Q: The target is 4a-hydroxytetrahydrobiopterin dehydratase from Acidihalobacter: MSVTPPDGWTTSSAGPATWFKRFEFSDYARLRRFLDDMAALAEETGVHPDNIGFGRNYVNVTLEAQAEQDVQQGDFIQRLDRLSEQD

The starting binder is a nanobody, numbered sequentially along its chain: QVQLQESGGGLVQAGGSLRLSCAASGNTFGVNDMGWYRQAPGKEREFVAGIIGGLIVSADSVKGRFTISRDNAKNTVYLQMNSLKPEDTAVYYCAAYDSARGKTYWGQGTQVTVSS

Structure prediction before any mutation:
Amino acid sequence: MSVTPPDGWTTSSAGPATWFKRFEFSDYARLRRFLDDMAALAEETGVHPDNIGFGRNYVNVTLEAQAEQDVQQGDFIQRLDRLSEQD
Amino acid sequence: QVQLQESGGGLVQAGGSLRLSCAASGNTFGVNDMGWYRQAPGKEREFVAGIIGGLIVSADSVKGRFTISRDNAKNTVYLQMNSLKPEDTAVYYCAAYDSARGKTYWGQGTQVTVSS
């Protein structure tokens, strides 16, 4: 099974795969809430992104892709996507 | 109830490095987020990097150049700034968020000046 990210996530460059997603927000308050919720989720699942960057209305999350059998990372990704949809 | 003391600012040539420190004292048990903002002359204060819960978060403008770390035993965060550019020139402010009280505390700021 290939190391293919779920919908909305992209694989960056050749070499060991990383999974990347840009989350966009209508205002900074929603962005900040997303960061807080992601922190709680990371503690719960034990999954910590390689990089979390942000601008005024977006958050970029980078994960080191794991073999297709990493259940905890899959759970983190699914739940993070749901957190971003809570407008 | 929480006092923040910044140190480590100064004048540095482009390409150089500085390390900022921010020590929190007082009633710090509710403080679970700490980080750095900066404000250049004539610009809005912007978030640079922080530790929110257990996550390290940084602005894309400093990604790969600035590293934040925390010593929980000392209630101190550090901002290692490498490959500094003139556009990094600003007053850098430490901030700490007390989630129990819903209040953000600010330091007085430390000047970082990057010359070309």
């Amino acid at each position: 099974m290939s190391v293919t990210p779920p919908d909305g996530w992209t694989t960056s460059s050749a070499g060991p795969a990383t999974w990347f997603k840009r989350f966009e927000f209508s205002d900074y308050a929603r962005l900040r809430r997303f960061l807080d919720d992601m922190a709680a989720l990371a503690e719960e699942t034990g999954v910590h992104p390689d990089n979390i960057g942000f601008g005024r209305n977006y958050v970029n999350v980078t994960l080191e892709a794991q073999a297709e059998q990493d259940v905890q990372q899959g759970d983190f990704i699914q739940r993070l996507d749901r957190l971003s949809e809570q407008d | 109830q929480v006092q923040l003391q910044e140190s480590g600012g100064g004048l540095v040539q482009a390409g150089g490095s500085l390390r900022l420190s921010c020590a929190a004292s007082g009633n710090t048990f509710g403080v679970n987020d700490m980080g750095w903002y900066r404000q250049a002359p004539g610009k809005e204060r912007e978030f640079v990097a922080g530790i929110i819960g257990g996550l390290i978060v940084s602005a894309d403008s400093v990604k790969g150049r600035f590293t934040i770390s925390r010593d929980n035993a000392k209630n101190t965060v550090y901002l290692q700034m490498n490959s500094l550019k003139p556009e990094d020139t600003a007053v850098y402010y430490c901030a700490a968020y007390d989630s129990a009280r819903g209040k953000t505390y600010w330091g007085q700021g430390t000047q970082v000046t990057v010359s070309s």

Where do they meet?

A: The target offers a helical surface from Y28 to E43, loop residues H48, P49 and R56, and strand residues N51 to F54, Y58 and N60. The binder meets it mainly with CDR2 and nearby framework. All structures and outcomes here are computed, with no lab measurement behind them.

Q: True or false: swapping the binder's G to E at position 54, I to L at position 56 and S to M at position 58 would boost affinity.

A: False; predicted affinity falls, and the start remains the current lead. In this CDR2 stretch, G54 has no steady contact, I56 grazes target I52, and S58 makes backbone hydrogen bonds with target I52 and F54. The variant has no reliable pose, and no single swap can be blamed.

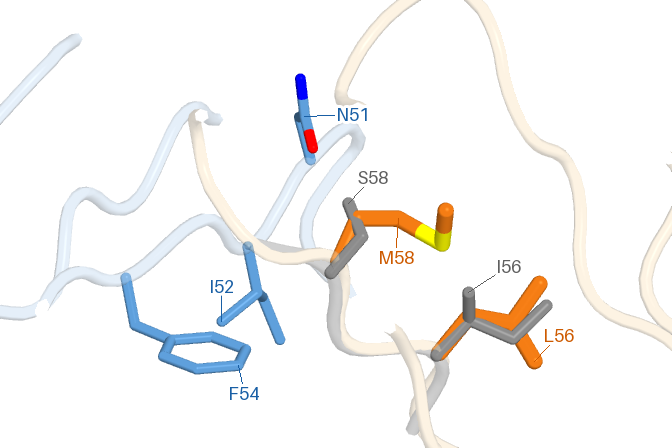
Swaps at binder positions 56 and 58, overlaid on the earlier pose near target N51, I52 and F54, with old side chains gray, new ones orange and target residues blue. Throughout, dashed lines are the polar contacts of just the one model drawn; the text counts only contacts that most of the models share.

Q: Would G to R at position 53 make binding weaker or stronger?

A: Stronger, by prediction, and this becomes the current lead. The glycine only brushes target A39. Arginine lies along target A39, A40 and E43 and forms a salt bridge with E43. Its long stem and charged tip probably suit this small-residue patch ending in an acid, although binder I52 loses its packing against target L35.

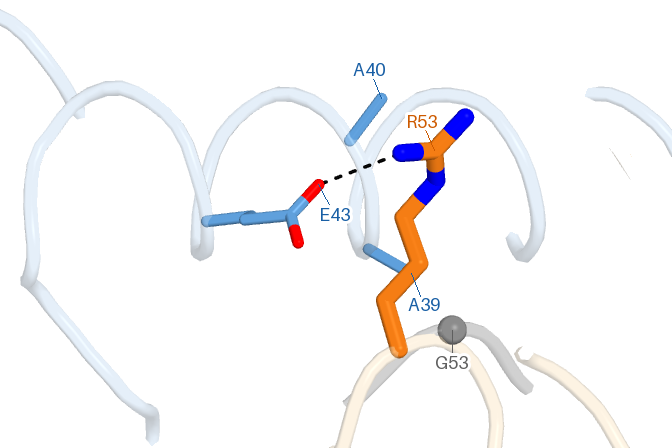
G to R at position 53, with target A39, A40 and E43.

Q: With L to I at position 55 and S to R at position 58, should we expect improvement?

A: No, expect a steep decline. Binder L55 nestles among target M38, A39, A42, H48 and I52, and the variant finds no dependable pose. Isoleucine branches closer to the backbone and may fit poorly, but the arginine could also be responsible.

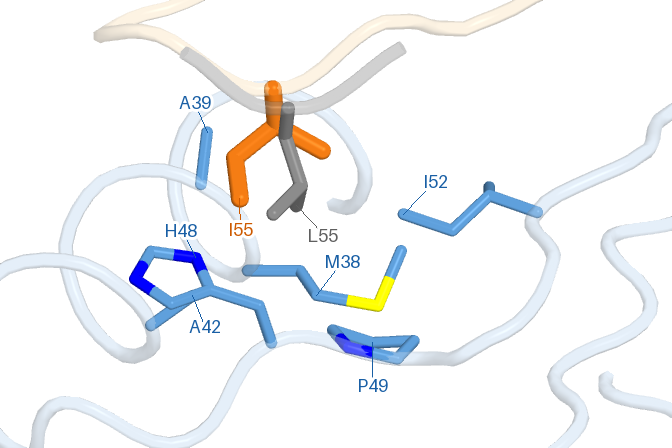
L to I at position 55, with target M38, A39, A42, H48, P49 and I52.

Q: Rate L to S at position 55.

A: Very harmful, the prediction says, with no convincing pose left. Small, polar serine presumably cannot fill the largely hydrophobic pocket that leucine occupies between the target's helix and strand.

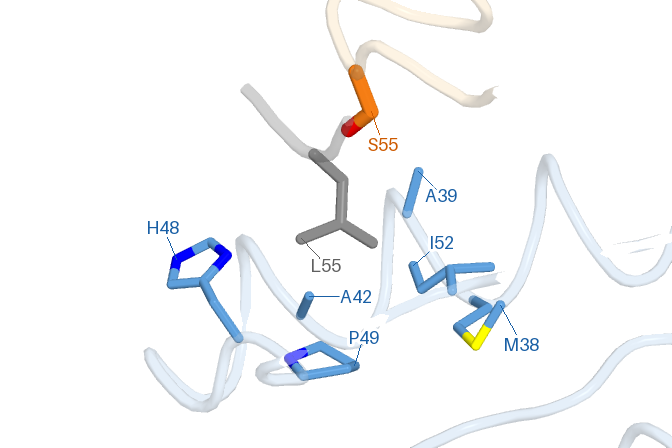
L to S at position 55, with target M38, A39, A42, H48, P49 and I52.

Q: How does a design with R to Y at position 53, V to L at position 57 and S to D at position 58 rank against the current lead?

A: Far below it in predicted binding, with its placement uncertain. The swaps remove the arginine that pairs with target E43, enlarge the valine resting on target I52 and F54, and put a charge beside that strand. Their effects cannot be separated.

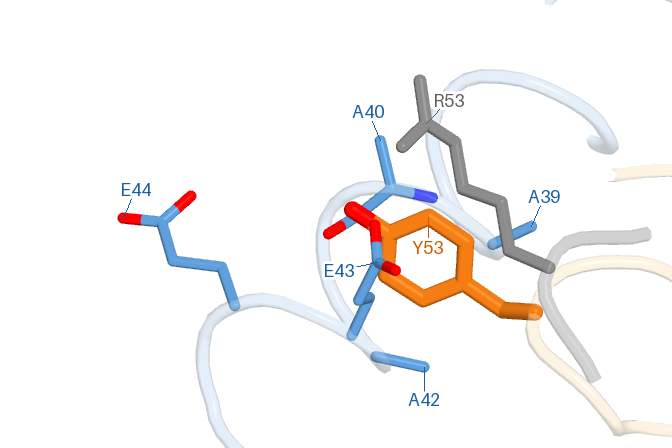
R to Y at position 53, overlaid on the earlier pose near target A39, A40, A42, E43 and E44.

Q: Do V to W at position 57 and A to I at position 59 favor or disfavor binding?

A: They strongly disfavor predicted binding. Binder V57 and A59 both sit against target F54, and the variant has no trustworthy pose. The added bulk may crowd a close fit.

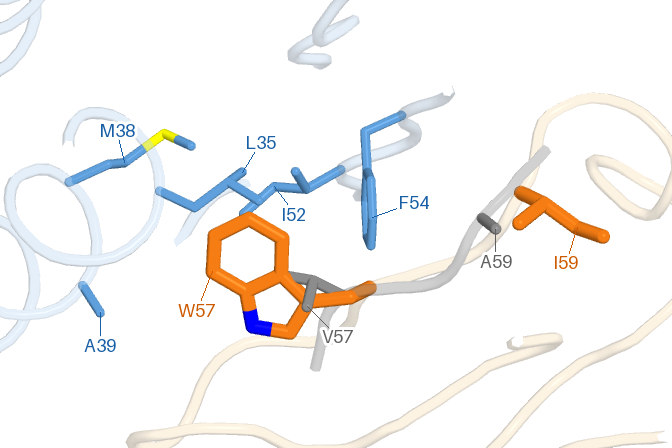
Swaps at binder positions 57 and 59, with target L35, M38, A39, I52 and F54.

Q: True or false: L to A at position 55 with S to Y at position 58 would raise affinity.

A: False; computed affinity drops sharply and the pose becomes unreliable. Alanine would leave most of the leucine's pocket empty, which fits the serine result, though the tyrosine's share is unknown.

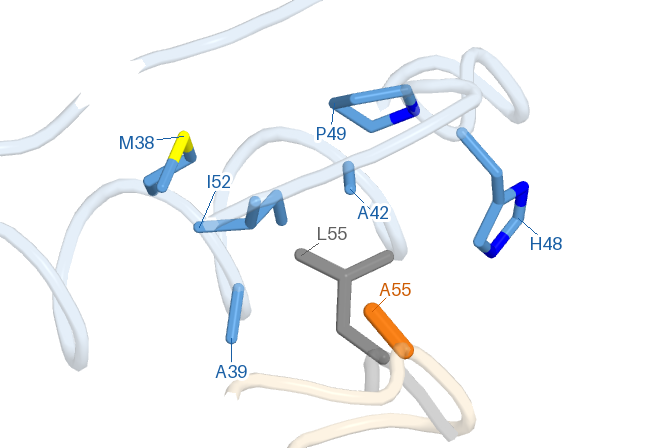
L to A at position 55, overlaid on the earlier pose near target M38, A39, A42, H48, P49 and I52.

Q: Would I to D at position 52 bind weaker or stronger?

A: Much weaker, as modelled, with no settled pose. The binder's isoleucine rests on target A39. Aspartate probably suffers from bringing negative charge to a nonpolar patch close to target D36.

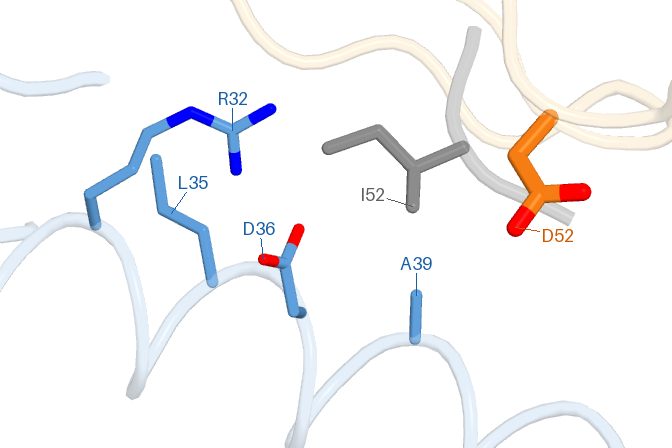
I to D at position 52, overlaid on the earlier pose near target R32, L35, D36 and A39.

Q: Should S to F at position 58 improve the binder?

A: No, expect a large decline and no dependable pose. The serine bonds to target I52 and F54 through its backbone, which phenylalanine could also do, so the contacts don't explain the loss.

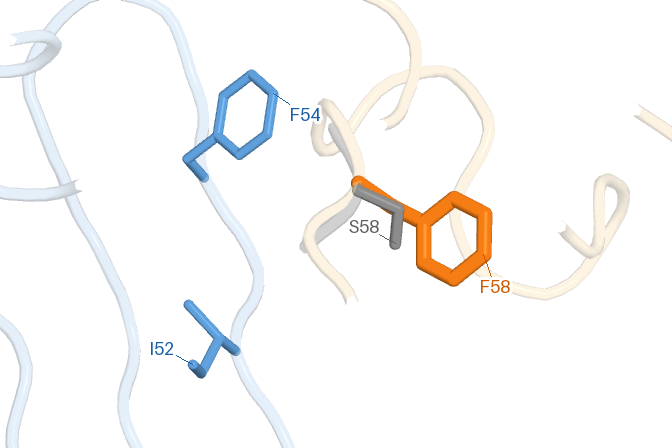
S to F at position 58, overlaid on the earlier pose near target I52 and F54.

Q: Rate R to Y at position 53 on its own.

A: Severely harmful in the prediction. Tyrosine cannot form the salt bridge with target E43. Yet the starting glycine holds a pose without that bridge and this design does not, so the rigid ring may also fit badly against the helix.

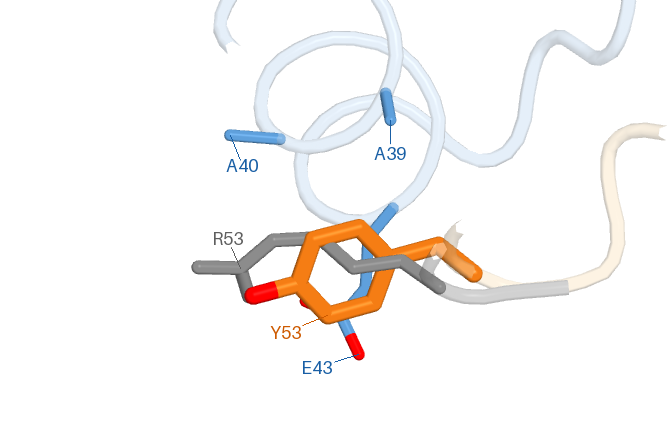
R to Y at position 53, overlaid on the earlier pose near target A39, A40 and E43.

Q: Where does D to N at position 33 with I to L at position 52 rank?

A: Far above the current lead in predicted binding, and it takes over. In CDR1, aspartate sits near the like charge of target D36, whereas asparagine hydrogen-bonds to it, plausibly turning repulsion into attraction. Binder residue 52 shifts from target A39 to L35. Binder F47 gains a backbone hydrogen bond to target Y28, while binder S58 loses its two to the strand. Neither swap can take sole credit.

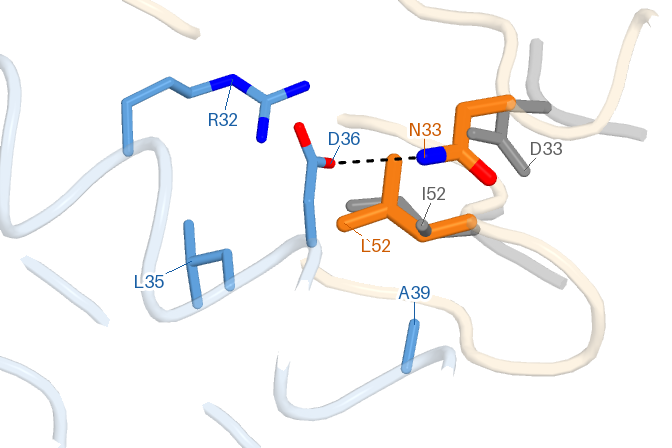
Swaps at binder positions 33 and 52, with target R32, L35, D36 and A39.

Q: Do N to D at position 33 and T to D at position 104 favor binding?

A: They heavily disfavor it, by prediction. Residue 33 trades its hydrogen bond with target D36 for like-charge proximity again. Residue 104, in CDR3, has no steady contact either way, making 33 the likelier cause.

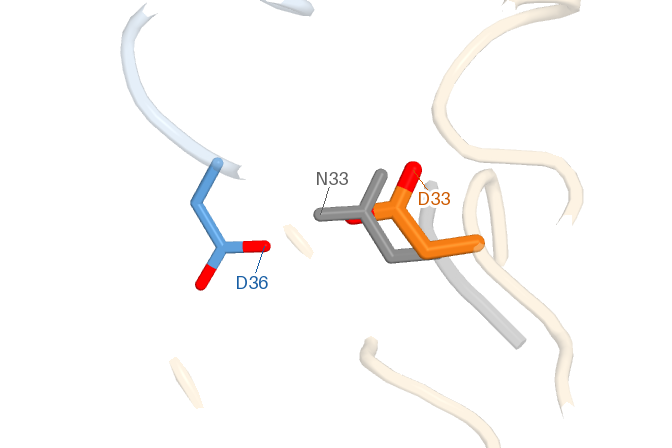
N to D at position 33, with target D36.

Q: True or false: G to S at position 54, Y to L at position 97 and T to D at position 104 would boost affinity.

A: False; predicted affinity stays about level, and the swaps are not kept. Binder S54 gains a hydrogen bond to target H48, and L97 in CDR3 grazes target D36, without net benefit. Binder D104 again makes no steady contact, and its being tolerated here further implicates position 33 in the previous design.

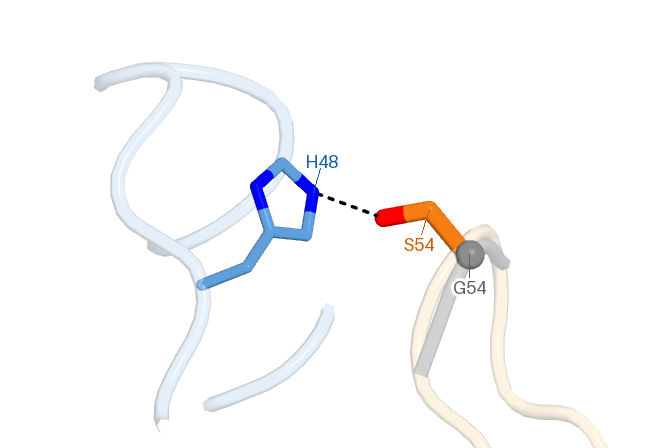
G to S at position 54, with target H48.

Q: Would S to T at position 58 bind weaker or stronger?

A: Weaker, according to the prediction. Serine now only skims the target strand, and threonine restores the backbone hydrogen bonds to target I52 and F54. The contacts don't explain the decline, but those bonds evidently guarantee no gain.

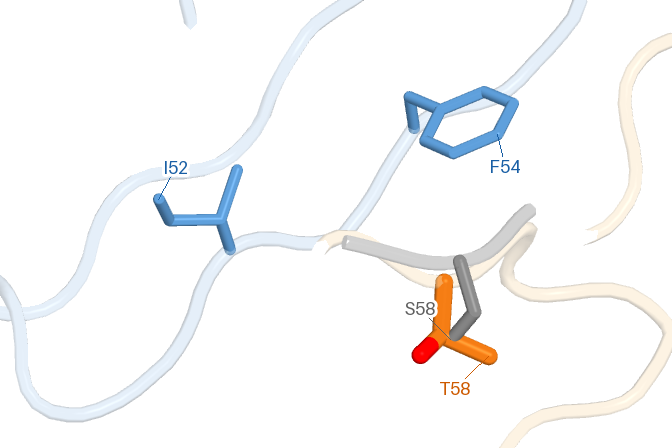
S to T at position 58, with target I52 and F54.

Q: Should we expect improvement from L to W at position 52, R to Q at position 53 and L to I at position 55?

A: No, expect a major decline, with no reliable pose. The swaps put a large ring where leucine meets target L35, remove the charge facing target E43, and reshape the pocket-filling side chain. Any could contribute.

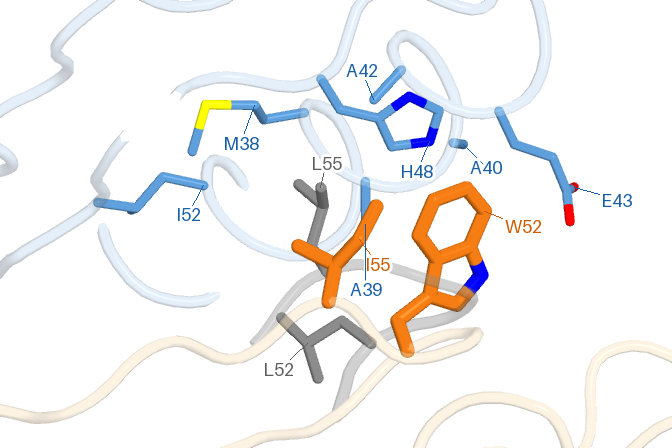
Swaps at binder positions 52 and 55, overlaid on the earlier pose near target M38, A39, A40, A42, E43, H48 and I52.

Q: Rate R to L at position 53 with A to W at position 59.

A: Harmful, as computed. Leucine still covers target A39 and A40 but gives up E43. Tryptophan reaches beyond target F54 to G55 and R56. Binder S58 regains its strand bonds, while hydrogen bonds to target Y28, R32 and D36 disappear. The losses along the helix seem to outweigh the gains.

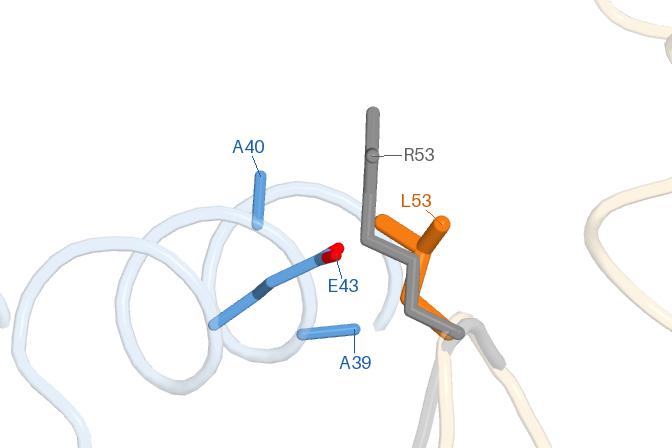
R to L at position 53, with target A39, A40 and E43.

Q: How does N to T at position 33, R to S at position 53 and V to L at position 57 rank?

A: Far below the current lead in predicted binding. Threonine loses the bond to target D36, serine keeps only target A39, and leucine touches target L35 and I52 but leaves F54. Losing both partners of the helix's acids is a plausible cause.

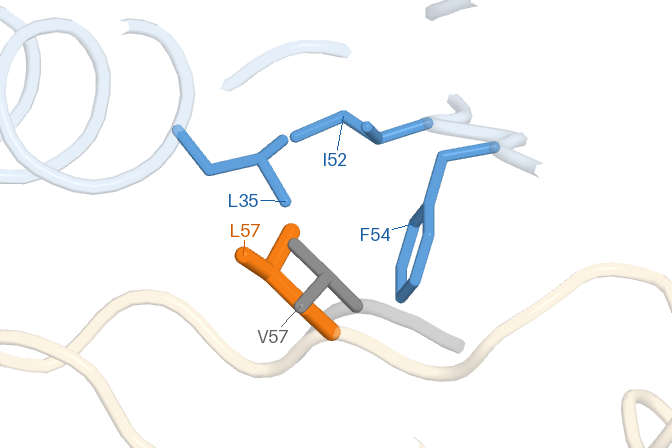
V to L at position 57, with target L35, I52 and F54.

Q: Do R to L at position 53, L to M at position 55 and S to D at position 58 favor binding?

A: They strongly disfavor modelled binding, leaving the pose uncertain. The bridge to target E43 goes, flexible methionine replaces the pocket leucine, and a charge arrives beside the target strand. No single cause stands out.

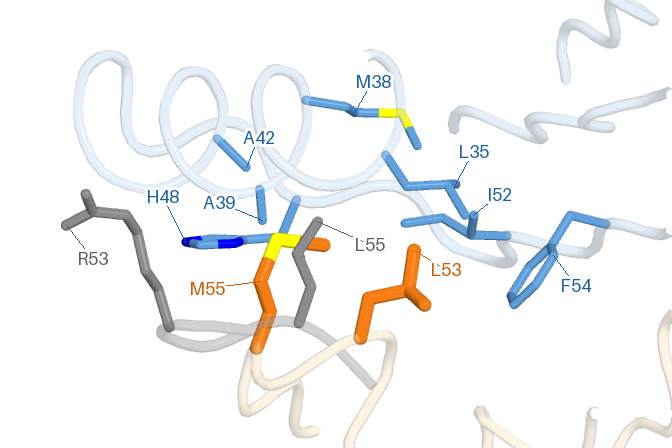
Swaps at binder positions 53 and 55, with target L35, M38, A39, A42, H48, I52 and F54.

Q: True or false: N to T at position 32, S to Y at position 58 and Y to L at position 97 would raise affinity.

A: True; predicted affinity rises, and this becomes the current lead. Binder residue 32 has no steady contact before or after, Y58 skims target I52, G53 and F54 as serine does, and L97 grazes target D36. These contacts don't explain the gain, though position 58 can evidently hold a ring in this setting.

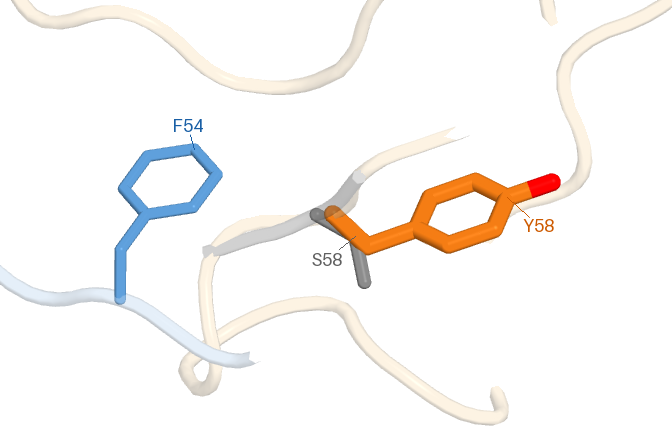
S to Y at position 58, with target F54.

Q: Which design is best overall?

A: That one, with a confident modelled interface and predicted binding far above the start. It carries T32, N33, L52, R53, Y58 and L97: QVQLQESGGGLVQAGGSLRLSCAASGNTFGVTNMGWYRQAPGKEREFVAGILRGLIVYADSVKGRFTISRDNAKNTVYLQMNSLKPEDTAVYYCAALDSARGKTYWGQGTQVTVSS

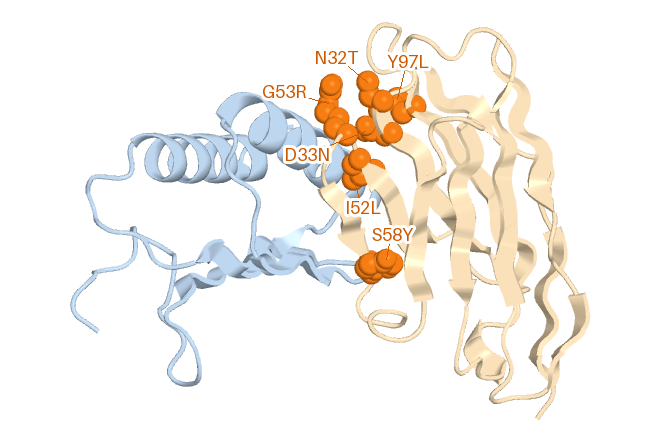
The final complex, with the target pale blue, the binder pale orange and side chains that differ from the start as orange spheres.

Q: What does this target want from a binder?

A: The predictions favor a snug hydrophobic core flanked by partners for the helix's acids. That means leucine at binder position 55 among target M38, A39, H48 and I52, leucine at 52 against target L35, and compact V57 and A59 against target F54. Arginine at 53 pairs with target E43, and neutral asparagine at 33 bonds to target D36.

The binder's framework also contributes, though no swap tests it: F47 lies on target R32, L35 and F54, Y37 bonds to target R32, E46 pairs with target R56, and D60 and K63 hold the target's strands.

The predictions argue against aspartate at binder positions 33 or 52, shrinking 55, tyrosine at 53, and enlarging 57 and 59 together. Position 58 appears to depend on its surroundings, and an extra hydrogen bond alone does not promise better predicted binding.